The surface we followed belonged to ThiS, a thiamine biosynthesis protein from Gammaproteobacteria. An antibody Fv covered a largely hydrophobic stretch of its strands and loops, bordered by a short helix and several charged side chains.

The target sequence: MQLIVNDEALELDKPMSVAEFIQWFKQEGNFAIAVNMEFVPRSLYGETLLREGDRVEIVLPMQGG

The starting antibody: VH: QVQLVQSGAEVKKPGSSVKVSCKASGGSFSYSTISWVRQAPGQGLEWMGWILSSYNITNYAQKFQGRVIITADESSNTAYMELNSLKSEDTAVYYCAKHDYPYSPDPYDPDSEYIIIWGQGTMVTVSS VL: DIVLTQTPLSLPVSLGDQASISCRSSQSVSYSNGNISPHWYLQKPGQSPKLLIYKVSRLASGVPDRFSGSGSGTDFTLKISRVEAEDLGVYFCSQQKTVLHETFGAGTKLELK

Here is the predicted structure of the unmutated complex.
């Protein structure tokens, strides 16, 4: 299964939820996740399934103002 | 009905700073972005940046990095945009806009409605 | 970055005319949930912009059905079937490739001949 993560292709070995993807990707710290231009509330990470070709954006706090 | 009410017009000297407020009434900032957009007299719209206040995550247009600070206070439902080192070219109407995209676990849900509400605008005049 | 090109920049009309405004994007953006943008706004004189059309073709609440949006790929169009006085003003399209950037077209001024 292929995703586009921050505009780069990424191959997964199995289908995943957003929660599973975050753990597999080892993303830490303060961030937000958008799937296909829609921000996913953190409370919905476990029930939001990623699909073939989804655009996932991992958004981090900006450095500097 | 959500409304965005911005602070009043300001006249500033070059080199000073301005901080414009944008208060949401009838709603909250949760899972919404608050964007700031300016419009110089007789010109088009120029995006400055946004904040996702629930997570305190900001993003700024490259042109404004280093001069703009966007913040939010969820307890008062108010967002702020501060622009530093003002120049005469910064004379514009400054708008806030709240983007409410109801998240749906089914991204193909045809009943999802985008709601984008703009504040009334704040005129900032920079002159010597 | 996406560049949006609107044509025409000025569109003189008589009331009752059909009007057509183009927005051309420098990049095509595809999402698994279909068309996410562009959006179209109307800014009437002395007012803030107001959303007319989102996701290419969906009318915002309260927008009359004489407005329509269409397009795909890089080419998008807003049409007004019968221009009314309340429709005069500047029309902007907007588009995003990512949640990090939003781009506006330069605007199209719809005005009386």
């Amino acid at each position: 299964m292929q995703l586009i993560v921050n505009d780069e292709a990424l191959e997964l070995d199995k289908p995943m939820s957003v929660a599973e993807f975050i753990q597999w990707f080892k993303q830490e710290g303060n961030f937000a996740i958008a799937v296909n231009m829609e921000f996913v509330p953190r409370s919905l990470y476990g029930e939001t399934l990623l699909r073939e070709g989804d655009r996932v954006e991992i958004v981090l706090p900006m450095q500097g103002g | 009905q959500v409304q965005l009410v911005q602070s009043g017009a300001e006249v500033k000297k070059p080199g000073s700073s301005v901080k414009v407020s944008c208060k949401a009434s009838g709603g909250s900032f949760s899972y919404s972005t608050i964007s700031w957009v300016r419009q110089a007299p007789g010109q088009g719209l120029e995006w400055m940046g946004w904040i996702l206040s629930s997570y305190n995550i900001t993003n700024y247009a490259q042109k404004f990095q280093g001069r703009v600070i966007i913040t939010a206070d969820e307890s008062s439902n108010t967002a702020y945009m501060e622009l530093n080192s003002l120049k005469s070219e910064d004379t514009a109407v400054y708008y806030c806009a709240k983007h409410d995209y109801p998240y749906s676990p089914d991204p193909y849900d045809p009943d999802s409605e985008y709601i984008i509400i703009w504040g009334q605008g704040t005129m900032v005049t920079v002159s010597s | 970055d996406i560049v949006l090109t609107q044509t025409p920049l000025s569109l003189p009309v008589s009331l009752g005319d059909q009007a057509s405004i183009s927005c051309r994007s420098s990049q095509s953006v595809s999402y698994s949930n279909g068309n996410i943008s562009p959006h179209w706004y109307l800014q009437k004189p002395g007012q803030s912009p107001k959303l007319l059309i989102y996701k290419v073709s969906r009318l915002a609440s309260g927008v009359p059905d004489r407005f329509s949006g269409s397009g795909s790929g890089t080419d998008f169009t807003l049409k007004i079937s019968r221009v009314e006085a309340e429709d005069l003003g500047v029309y902007f399209c907007s588009q995003q490739k990512t949640v990090l950037h939003e781009t506006f077209g330069a605007g199209t001024k719809l005005e009386l001949k």

All structures and outcomes here were computed predictions, and real binding may differ. Antibody residues are marked HC for heavy chain or LC for light chain, numbered sequentially along each; unmarked residues are the target's. Each mutant was built on, and compared with, the best design so far, our working design.

## Mutant 1

LC S32R with LC K55L gave a predicted loss. In CDR-L1, serine had hydrogen-bonded to N36 and D54. Arginine formed a salt bridge with D54, but gave up N36 and sat near R51, where like charges may have repelled. LC K55 had only grazed E38, and leucine held no contact.

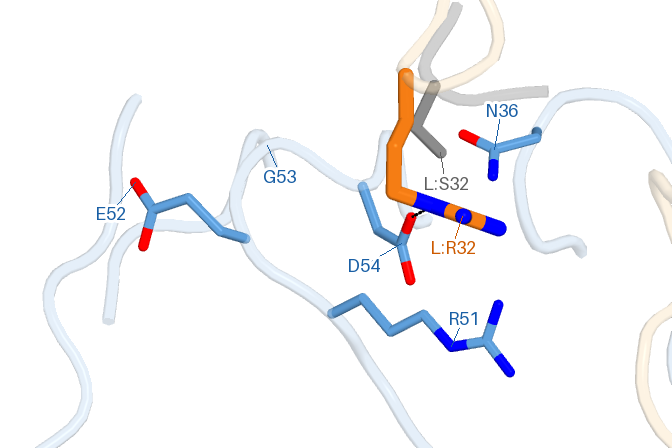
LC S32R near N36, R51 and D54, with the old side chain gray, the new one orange and target residues blue. The close-ups each come from a single predicted structure, whose polar contacts are dashed; some don't hold up in repeat predictions, and the text doesn't count them.

## Mutant 2

HC Y55L and HC Y103G were predicted to destabilize the complex. The first tyrosine, in CDR-H2, had rested against A32 and R42; the second, in CDR-H3, had covered V40, P41, L44 and T48. Losing both rings plausibly cost packing, though the new pose was too uncertain to interpret.

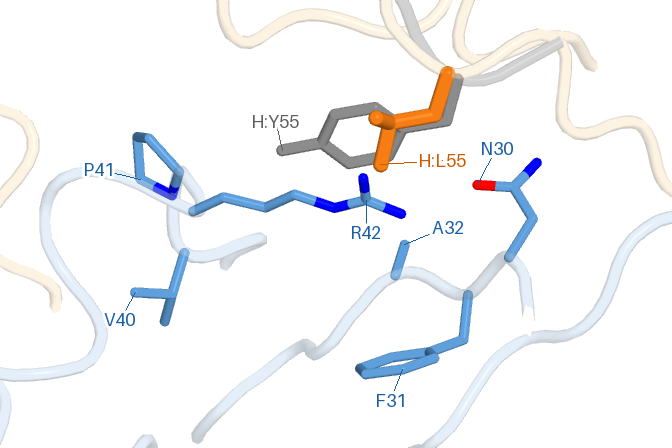
HC Y55L beside N30, A32 and R42.

## Mutant 3

Combining HC L52P, HC Y103N and LC L100D brought a large predicted loss, with no reliable pose. The leucines had touched F39 and V59, respectively. Proline might have distorted CDR-H2, asparagine offered less surface than tyrosine, and aspartate probably suited the nonpolar V59 poorly.

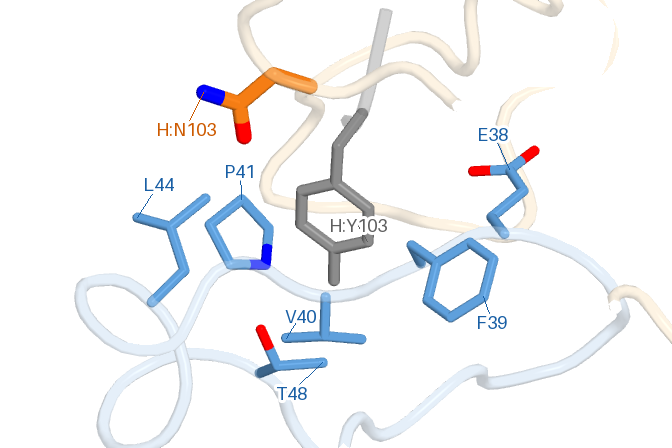
HC Y103N with V40, P41, L44 and T48.

## Mutant 4

HC S54E, HC P107R and LC I36Y produced a large predicted gain and entered the working design. In CDR-L1, tyrosine reached both N36 and M37, where isoleucine had met only M37, and nearby LC N33 gained hydrogen bonds to N36 and the G53 backbone. The CDR-H3 arginine lay against T48, whereas proline had brushed R51; the glutamate had no steady partner. A better fit around N36 may have helped, but no mutation was tested alone.

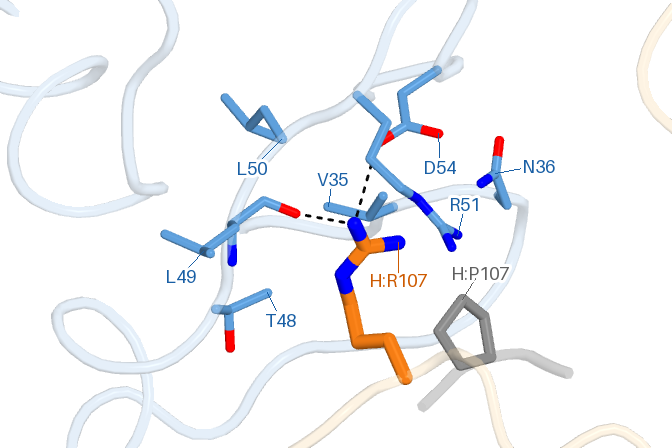
HC P107R near T48 and R51.

## Mutant 5

Next came HC W50N with HC Y101D, predicted to destabilize the complex sharply. The CDR-H2 tryptophan had contacted F39 and V59, and the CDR-H3 tyrosine F39 and P41. No dependable pose emerged, but small polar groups were presumably poor substitutes on this hydrophobic patch.

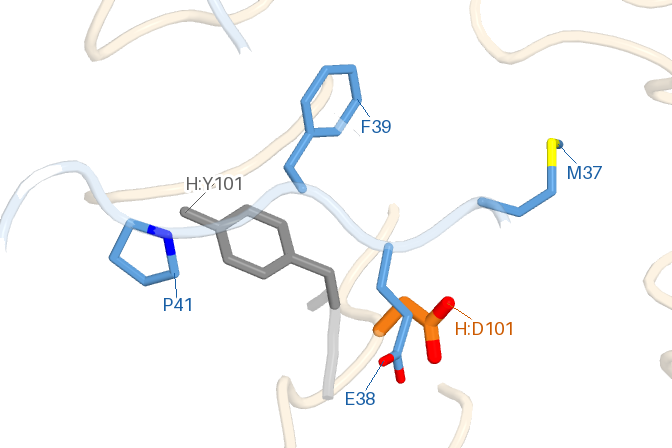
HC Y101D beside F39 and P41.

## Mutant 6

For HC Y55I plus LC V99E, the predicted loss was large. Isoleucine kept most of the tyrosine's contacts but lost its hydrogen bond to the R42 backbone. In CDR-L3, valine had nestled among A34, M37, F39 and E57; glutamate kept the backbone bond to E57 but leaned on V59 as the pose shifted. An acid probably fitted badly in a greasy site beside another acid.

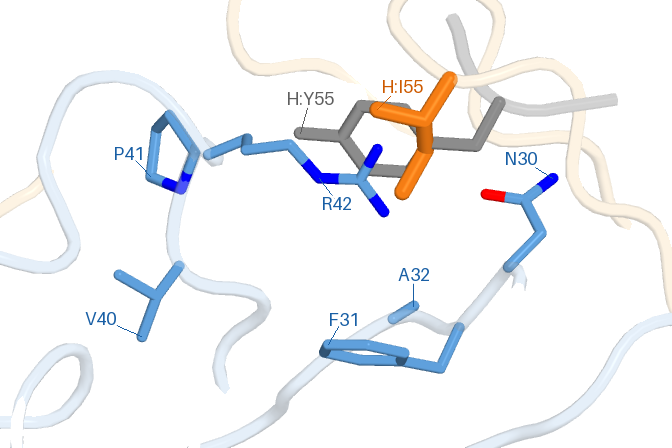
HC Y55I with N30, A32 and R42.

## Mutant 7

HC L52S and LC Y31F led to a large predicted loss. Serine abandoned the leucine's contact with F39, while the CDR-L1 ring stayed against R55. That pointed toward lost F39 packing, without excluding a role for the missing hydroxyl.

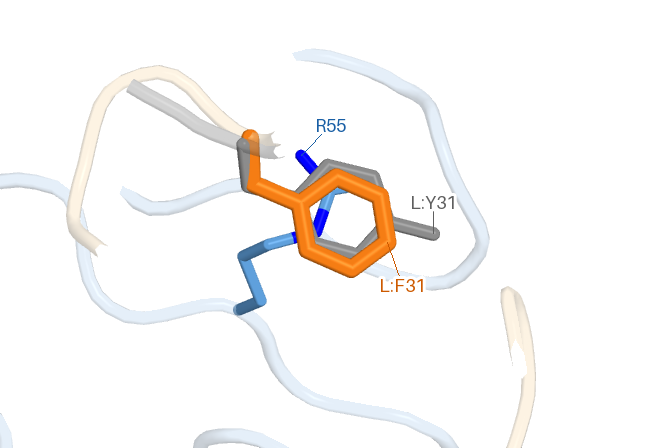
LC Y31F next to R55.

## Mutant 8

Together, HC I57M, HC R107L and LC K55Y were predicted to destabilize the complex. Methionine in CDR-H2 added V59 and L60 to its neighbors, and leucine added V35. In CDR-L2, however, lysine had by now formed a salt bridge with E38, which tyrosine could not keep. That sacrifice may have outweighed the extra packing.

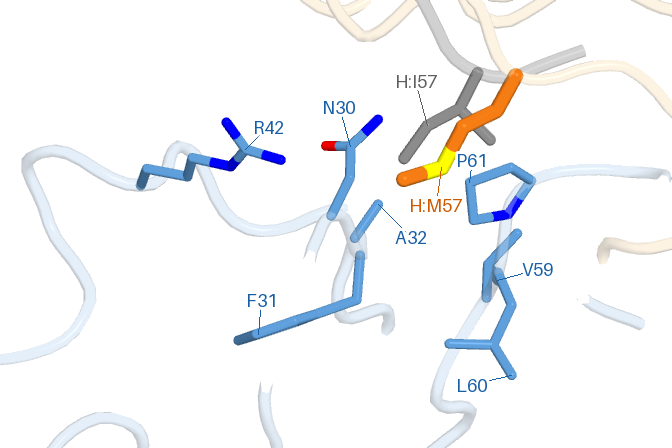
HC I57M among F31, V59, L60 and P61.

## Mutant 9

Pairing HC Y108S with LC Y36H meant a predicted loss. In CDR-H3, serine dropped the tyrosine's packing and hydrogen bond with R51. Histidine still touched N36 and M37, but the LC N33 bond to G53 and the LC K55 bridge to E38 disappeared. Either mutation could have been responsible.

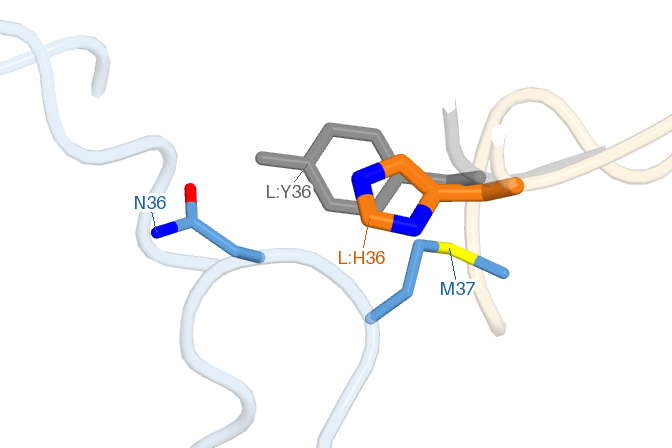
LC Y36H against N36 and M37.

## Mutant 10

HC P105G, LC N33D and LC Y36F came out as a predicted loss. Aspartate lost the asparagine's hydrogen bonds to N36 and the G53 backbone, perhaps because its side chain could not donate them. Phenylalanine kept M37 but let go of N36. HC position 105 had no stable contact either way.

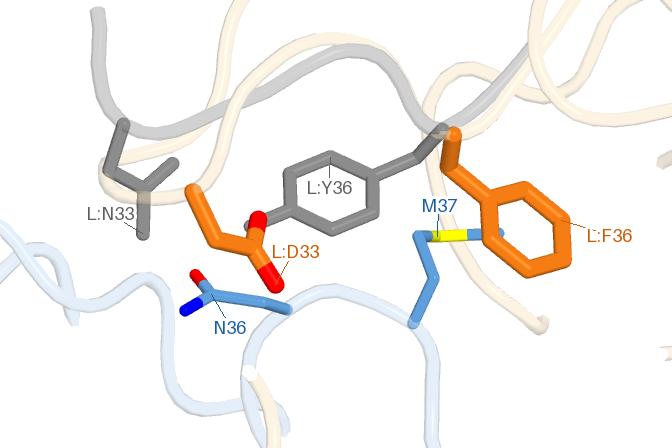
LC N33D and LC Y36F near N36 and M37, with the old binder laid onto the new pose.

## Mutant 11

HC P102L with LC V99F was predicted to destabilize the complex. The CDR-H3 leucine lost proline's contact with E38. Phenylalanine retained A34, M37, F39 and the backbone bond to E57, but no longer packed against E57, hinting that this site preferred something compact.

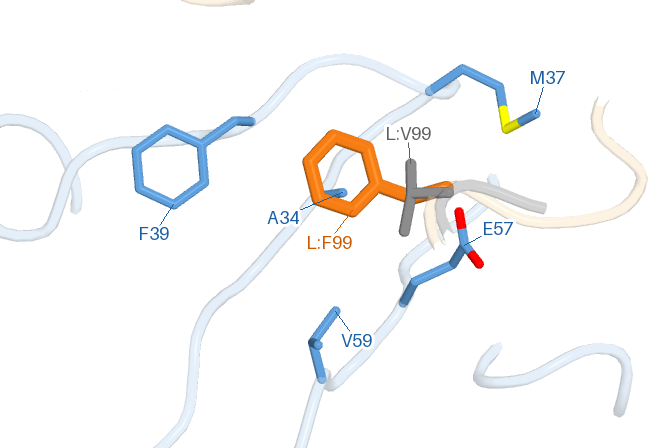
LC V99F among A34, M37, F39 and E57.

## Mutant 12

HC Y55F with HC S112Y was predicted to stabilize the complex, and both were carried forward. Phenylalanine gave up the hydrogen bond to the R42 backbone but gained F31, while neighboring HC E54 picked up bonds to R42. In CDR-H3, tyrosine packed against and hydrogen-bonded to E38, where serine had held nothing. Either change may have supplied the benefit.

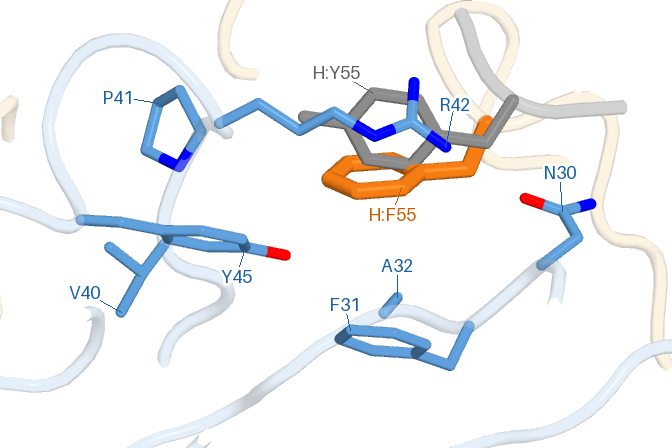
HC Y55F beside F31, A32 and R42.

## Mutant 13

With HC P102G and LC S37Y, we saw a large predicted loss. Glycine loosened the contact with E38. The CDR-L1 tyrosine newly reached M37 and the N36 backbone, but across the interface HC Y31 and HC E54 lost their hydrogen bonds to S43 and R42. Accommodating the ring may have disturbed that helical edge.

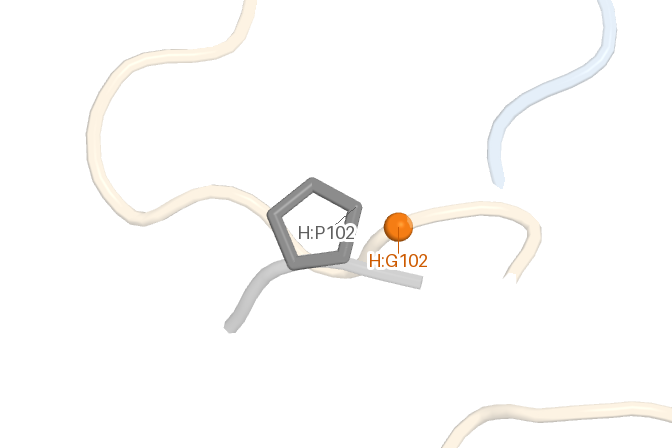
HC P102G, with the old binder laid onto the new pose and no target residue close enough to draw.

## Mutant 14

HC Y31E and HC P102G yielded a predicted gain and joined the working design. In CDR-H1, glutamate preserved tyrosine's contact with P41 and hydrogen bond to S43. Glycine left E38 and skimmed P41 and L44, while HC Y101 gained V40, possibly through added loop freedom. The same glycine had now appeared in a gain and a loss, suggesting that its accompanying mutation mattered.

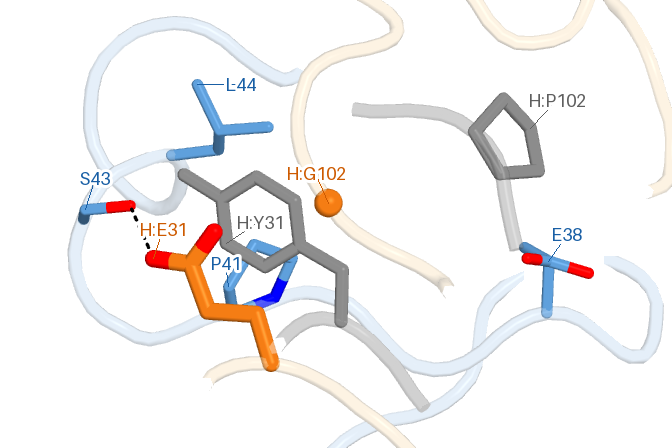
HC Y31E and HC P102G with E38, P41, S43 and L44.

## Mutant 15

HC L52Y, HC R107N and LC Y31W were predicted to destabilize the complex greatly. Tyrosine kept F39 and added A32, tryptophan stayed on R55, and asparagine made glancing contacts where arginine no longer had a steady one. HC E54 traded its R42 hydrogen bonds for a salt bridge, and HC F55 lost its backbone bond to N30. Extra bulk may have displaced CDR-H2.

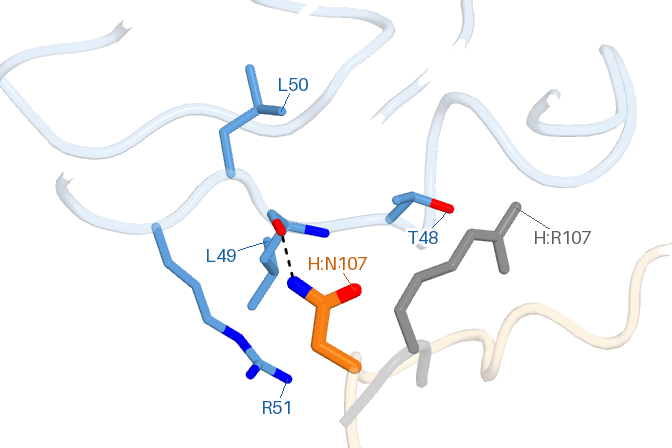
HC R107N near T48, L49 and R51, with the old binder laid onto the new pose.

## Mutant 16

HC S104D and LC L100Y left predicted stability about unchanged and were not kept. The CDR-L3 tyrosine retained V59 and hydrogen-bonded to E57, but LC V99 lost its hold on A34 and E57, perhaps an even exchange. Aspartate gave up only a faint touch on L44.

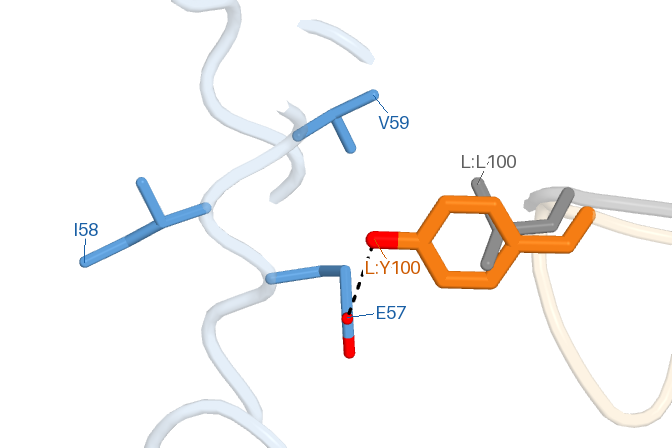
LC L100Y beside E57 and V59.

## The design and its target

The best design was mutant 14, a large predicted gain over the start. It carried HC Y31E, HC S54E, HC Y55F, HC P102G, HC P107R, HC S112Y and LC I36Y.

Its sequence: VH: QVQLVQSGAEVKKPGSSVKVSCKASGGSFSESTISWVRQAPGQGLEWMGWILSEFNITNYAQKFQGRVIITADESSNTAYMELNSLKSEDTAVYYCAKHDYGYSPDRYDPDYEYIIIWGQGTMVTVSS VL: DIVLTQTPLSLPVSLGDQASISCRSSQSVSYSNGNYSPHWYLQKPGQSPKLLIYKVSRLASGVPDRFSGSGSGTDFTLKISRVEAEDLGVYFCSQQKTVLHETFGAGTKLELK

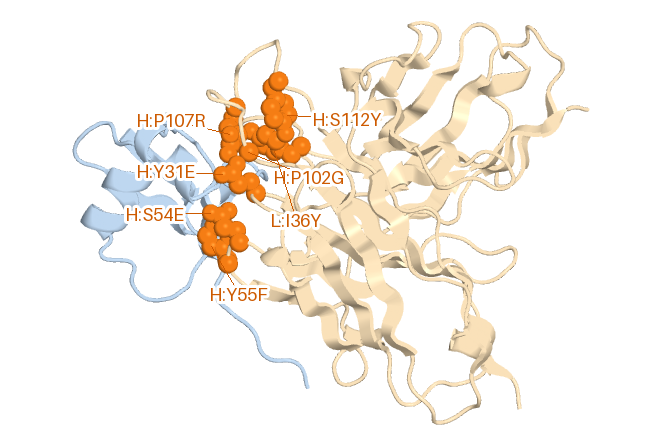
The whole final complex, with the target pale blue, the binder pale orange and side chains that differ from the start as orange spheres.

So what did this target want? Mutations always came in groups, so these lessons remained inferences. At the center, the predictions favored hydrophobic cover: aromatic HC W50 and HC Y101 with medium-sized HC L52 around F39, compact LC V99 among A34, M37 and F39, and LC L100 on V59. Alongside, they favored a ring at HC position 55 against A32 and R42, with HC I57 on F31 and P61.

Around the rim, they favored well-placed hydrogen bonders: LC N33 for N36 and G53, HC Y112 for E38, HC E54 for R42 and HC E31 for S43. Tyrosine was the preferred side chain at LC position 36, spanning N36 and M37.

They disfavored small polar or charged replacements in the hydrophobic center, a positive charge at LC position 32 beside R51, and extra bulk that came at the expense of existing hydrogen bonds.